The target was the bacterial propanediol utilization microcompartment protein PduU: MTTQHTTERMIQEYVPGKQVTLAHVIANPGKDLFKKLGLPDTISAIGILTITPSEASIIACDIATKSGAVKIGFLDRFTGAVVLTGDVSAIEYALSQVTRTLGEMMRFTACPITRT

The starting design was an 82-residue minibinder: GEEEIFRSQLGDYLISQVVEDGRLRSYVSRVDDPENPRLVFEENYETEPHPYAFTDKNGEVTVEKLTIKEAIEKYRELGYIQ

Every structure and outcome here was computed, and no binding was measured. The starting binder laid its sheet across the target helix bearing Glu55, Ile58, Ile59 and Asp62. Beside this, its own helix met target Phe78, on a loop shared with Arg77. Each variant was made from the best design so far and compared with it.

The Y13L variant had lower predicted affinity than the start. Binder Tyr13, on the second strand, had rested against target Ile59 and Met106. With leucine there, the binder could not be placed with confidence. Leucine is also hydrophobic but is shorter and lacks a flat ring, so it may have covered that patch less well. Tyrosine stayed.

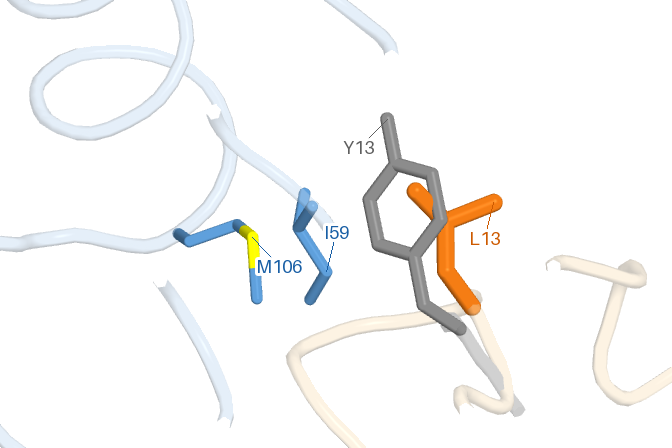
Y13L is overlaid on the earlier pose beside target Ile59 and Met106, with the old side chain in gray, the new one in orange and target residues in blue. In every panel, a dashed line is a polar contact in that particular model; the discussion ignores those that don't recur across predictions.

P51F came out far behind in the prediction and was dropped. Binder Pro51, on the fifth strand, had only grazed target Phe74, and the variant had no reliable pose. That faint contact explains little. Proline restricts the backbone, so losing it, or having to accommodate a large ring, may have disturbed the strand.

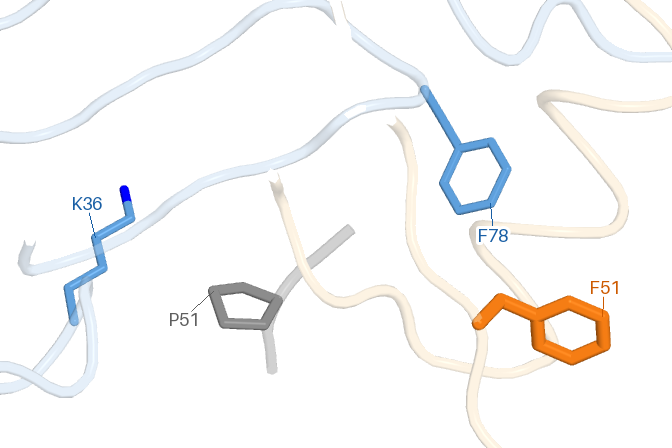
P51F is overlaid on the earlier pose, with target Lys36 and Phe78.

Making S26Y and R38H together left predicted affinity much lower. On the binder's third strand, Ser26 had touched target Ile58. On its fourth, Arg38 had formed a salt bridge with target Asp62, hydrogen-bonded to Thr65 and leaned on Lys66. No dependable pose remained. Histidine, shorter and mostly neutral, would struggle to replace arginine, while tyrosine could crowd the space serine occupied. Either change might have been responsible, and neither was kept.

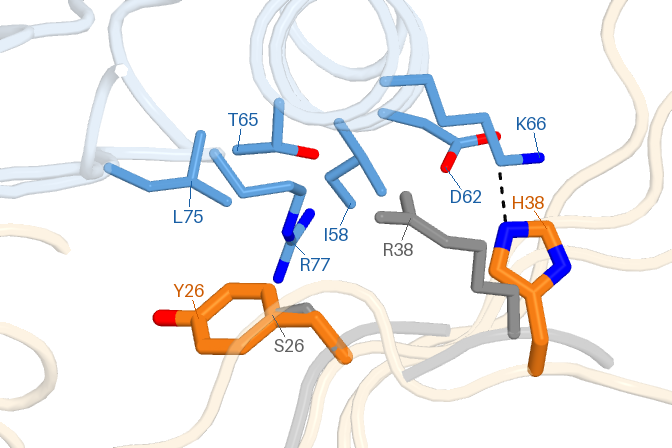
S26Y and R38H are shown with target Ile58, Asp62, Thr65, Lys66, Leu75 and Arg77.

With I68Y, predicted affinity was higher. Ile68, on the binder's helix, had made no consistent contact with the target, whereas tyrosine reached target Phe78. The pose shifted, and binder Tyr75 gained a contact with target Thr79. A longer, aromatic side chain probably helped enclose the target's ring. This became the best design so far.

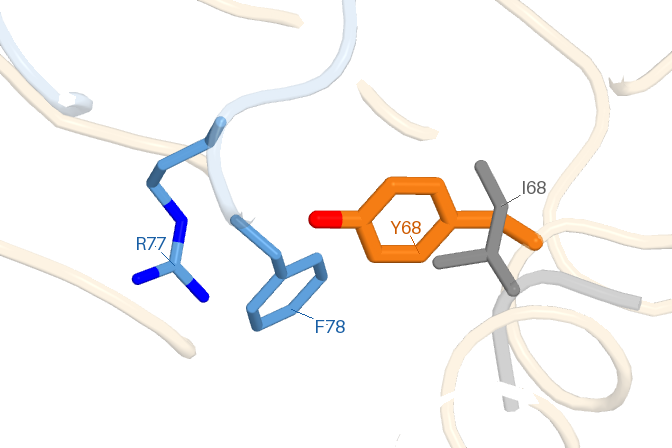
I68Y is shown beside target Arg77 and Phe78.

A variant combining N58G with the reversal Y68I fell far behind in the prediction. Binder Asn58 lay in a loop with no steady target contact, while binder Tyr68 had met target Phe78. The variant's placement was uncertain. Giving up the ring plausibly hurt, and glycine may also have loosened the loop, but their shares could not be separated. The binder kept Asn58 and Tyr68.

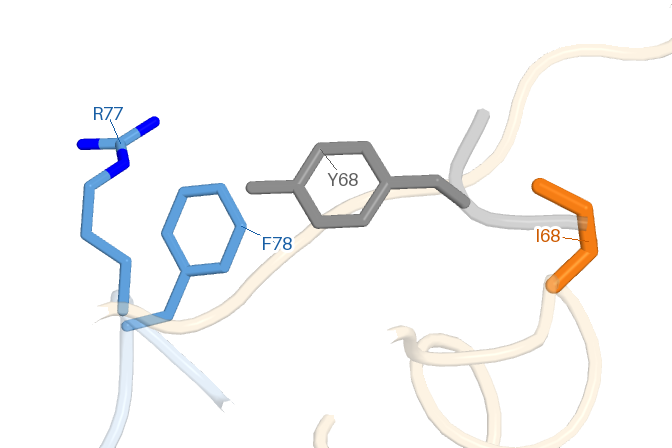
Y68I is overlaid on the earlier pose near target Arg77 and Phe78.

Predicted affinity was also much lower with Q17F and Y75F. Binder Gln17, on the second strand, had touched target Ile58 and hydrogen-bonded to Arg77. Binder Tyr75, on the helix, had hydrogen-bonded to target Asp76 while lying against Phe78 and Thr79. A phenylalanine side chain can make neither bond, which may be part of why no convincing pose emerged. Both changes were discarded.

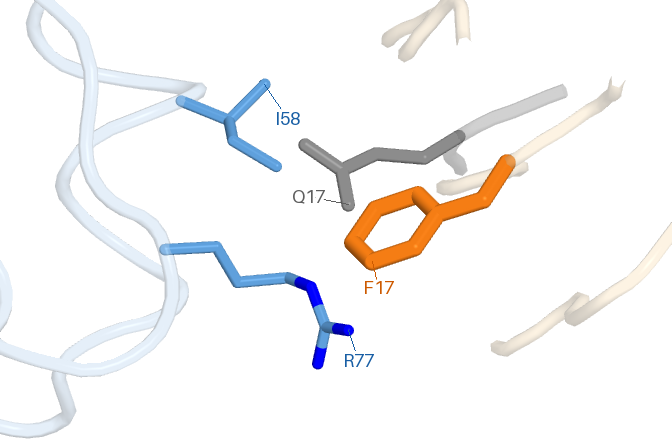
Q17F is overlaid on the earlier pose with target Ile58 and Arg77.

I72F came out ahead in the prediction. This position on the binder's helix contacted target Phe78 both before and after the change. The pose shifted and binder Tyr75 lost its hydrogen bond to target Asp76, so that bond appeared dispensable here. A ring may have fitted against the target's phenylalanine better than branched isoleucine did. The best design so far now carried I68Y and I72F.

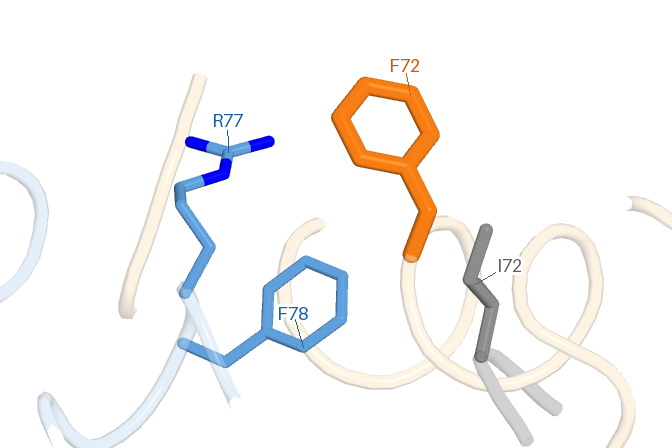
I72F is shown next to target Arg77 and Phe78.

The pair I15Y and V40L gave much lower predicted affinity and was set aside. Binder Ile15, on the second strand, had nestled among target Glu55, Ile58 and Ile59, and binder Val40, on the fourth, against target Cys61 and Asp62. The variant could not be positioned reliably. Both changes added bulk where the sheet met the target helix, so crowding was a plausible cause.

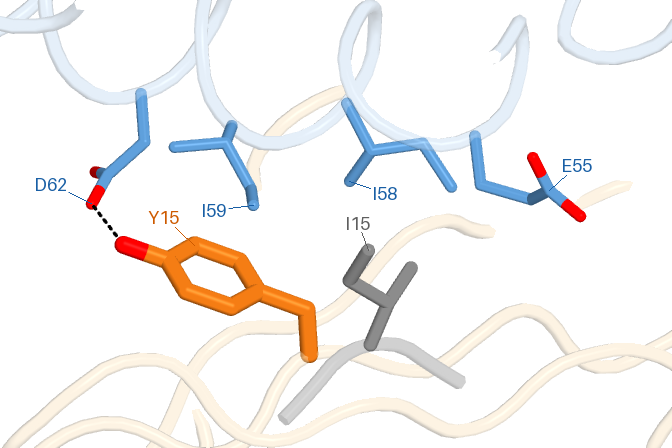
I15Y is shown among target Glu55, Ile58, Ile59 and Asp62.

F6Y with Q17F landed far behind in the prediction. Binder Phe6, on the first strand, had lain against target Glu55 and Arg77. In the variant the binder sat differently, with its Tyr6 hydrogen-bonding to target Asp62 and Lys66. Binder position 17 likewise traded target Ile58 and Arg77 for Ile59 and Met106. Both variants containing Q17F fared badly, suggesting that the glutamine's hydrogen bond mattered, although Q17F was never tested alone. Neither change was retained.

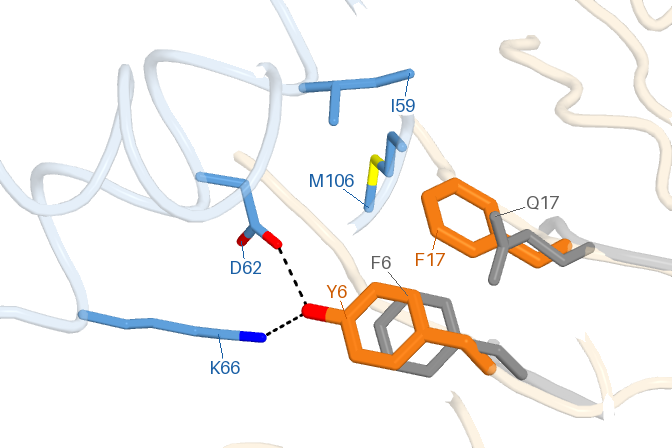
F6Y and Q17F are shown with target Ile59, Asp62, Lys66 and Met106, with the old binder overlaid on the new pose.

On its own, S26F made predicted affinity much lower. The new ring kept serine's contact with target Ile58 and added target Leu75, but the pose shifted. Binder Gln17 came off target Ile58, binder Tyr52 came off target Phe78, and binder Arg38 drew close to another positive charge, target Lys66. Bulk here seemed to displace useful contacts, a reading that also fitted the variant containing S26Y. Serine stayed.

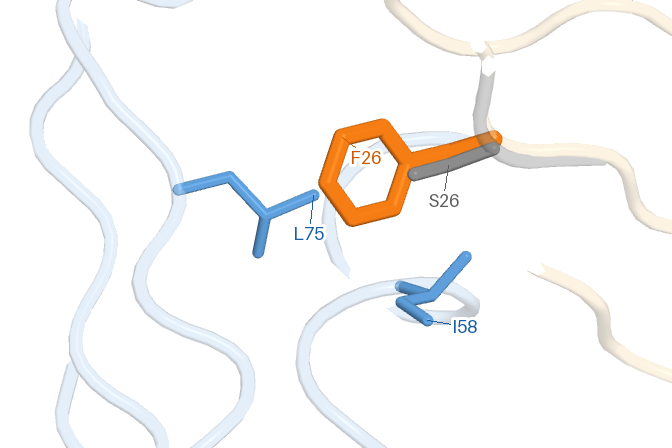
S26F is shown with target Ile58 and Leu75.

Y75K came out behind in the prediction and was not adopted. Lysine on the binder's helix still touched target Phe78, and binder Ser8 gained a hydrogen bond to target Glu55. Keeping a contact does not guarantee its quality: a flexible, charged chain was probably a poorer partner for the target's ring than tyrosine had been.

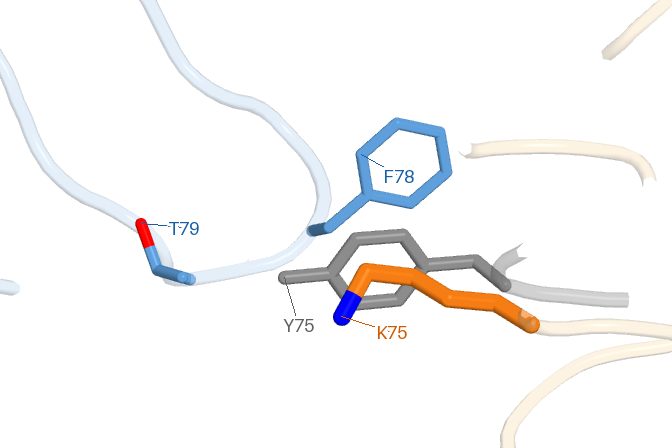
Y75K is shown beside target Phe78 and Thr79.

For A53Y, predicted affinity was far lower. Binder Ala53, on the fifth strand, had just brushed target Thr79, and tyrosine found no lasting contact. The pose moved, separating neighbouring binder Tyr52 from target Phe78. The large side chain may have unsettled this part of the sheet while offering nothing in return, and alanine was kept.

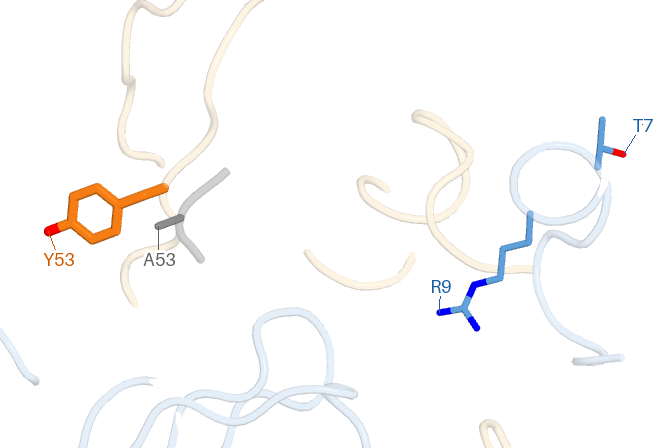
A53Y is shown with target Thr7 and Arg9.

Together, F41Y and P49I came out ahead in the prediction. On the binder's fourth strand, Tyr41 kept phenylalanine's contacts with target Ile72 and Leu75 and added Phe74. In a binder loop, Ile49 skimmed target Gly38, where proline had made no steady contact. Binder Phe6, Pro51 and Tyr52 also gained contacts with target Ile58, Leu37 and Phe74, respectively. The sheet seemed to settle more closely, though neither change could be credited alone. Both joined the best design so far.

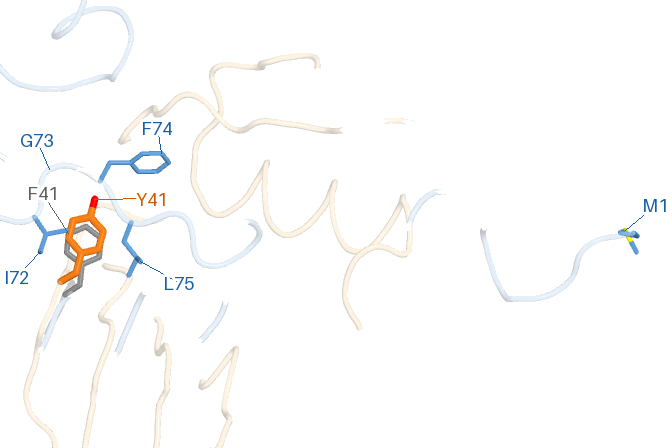
F41Y is shown with target Met1, Ile72, Gly73, Phe74 and Leu75.

H50M left predicted affinity about the same. Binder His50, on the fifth strand, had hydrogen-bonded to the backbone of target Leu37 and rested on Phe74. Methionine kept only the latter contact, while binder Pro51 switched from target Leu37 to Phe74. The new packing may have offset the lost bond, or the bond may have mattered little. Histidine remained.

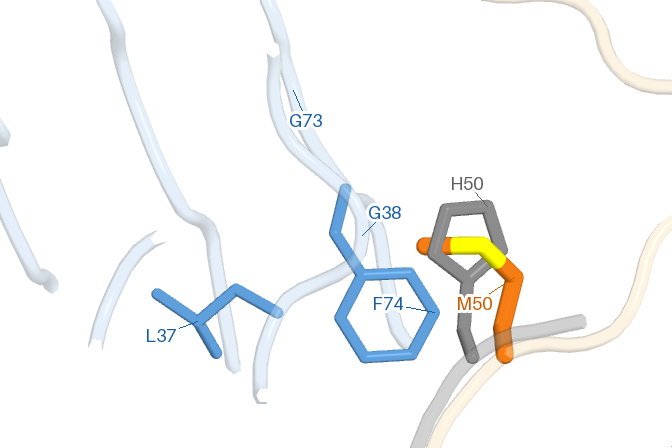
H50M is shown near target Leu37, Gly38, Gly73 and Phe74.

G79D came out roughly level in the prediction. Neither glycine nor aspartate in this binder loop engaged the target consistently, which probably explained the tolerance for a charge. Binder Tyr75 picked up a contact with target Thr79 without evident benefit, and the change was not carried forward.

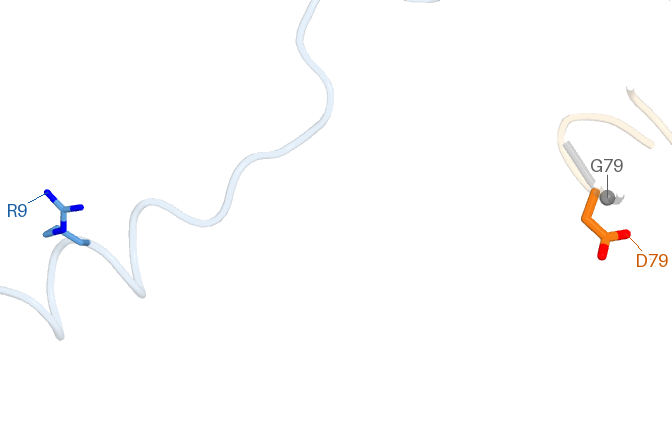
G79D is shown with target Arg9.

Combining V40L with the reversal Y41F gave lower predicted affinity. Binder Leu40 kept target Cys61 and Asp62 and also reached Ile58, while binder Phe41 lay along target Ile72, Gly73, Phe74 and Leu75. However, binder Phe6 and Val28 both lost target Ile58. Leucine may have edged them aside, consistent with the earlier variant containing V40L, but the missing tyrosine hydroxyl could also have mattered. Neither change was kept.

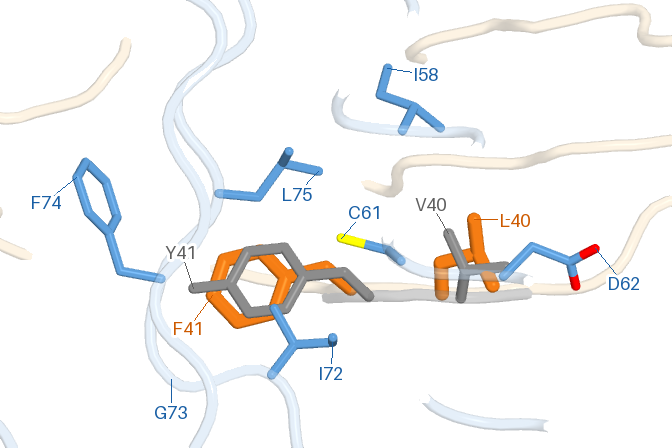
V40L and Y41F are shown with target Ile58, Cys61, Asp62 and the stretch from Ile72 to Leu75.

The best design overall carried F41Y, P49I, I68Y and I72F, and its predicted affinity was much higher than that of the start. Its interface was modelled with confidence, and its sequence was: GEEEIFRSQLGDYLISQVVEDGRLRSYVSRVDDPENPRLVYEENYETEIHPYAFTDKNGEVTVEKLTYKEAFEKYRELGYIQ

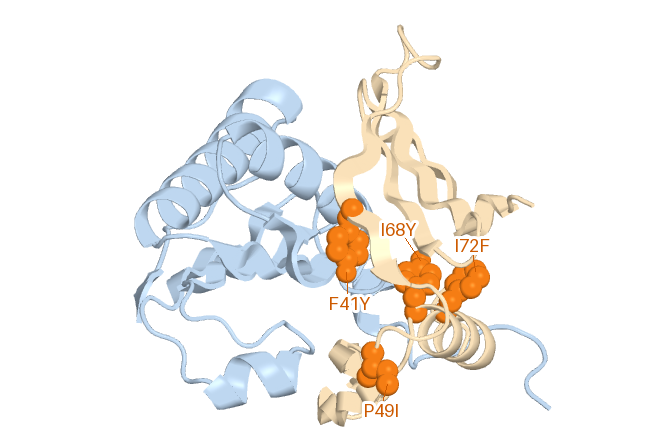
The final complex is shown with the target in pale blue, the binder in pale orange and the side chains that differ from the start as orange spheres.

Most clearly, the predictions favored aromatic side chains around target Phe78. Single changes supported rings at binder positions 68, 72 and 75, and binder Tyr52 and Ile81 completed the cluster. In the final model, binder Tyr68 also hydrogen-bonded to target Arg77. Along the target strand bearing Phe74, binder Tyr41 was favored in company with Ile49, while position 50 accepted histidine or methionine.

Against the target helix, the favored binder presented hydrophobic Phe6, Leu10, Ile15, Val28 and Val40, with tyrosine preferred to leucine at position 13. It also supplied polar partners: Gln17 for target Arg77, and Arg38 for target Asp62 and Thr65. The evidence for those two, and for keeping positions 15 and 40 compact, came only from contacts and paired changes.

The predictions argued against large rings at binder positions 26, 51 and 53, against lysine at 75, and more generally against added bulk that gained one contact while displacing others across the sheet.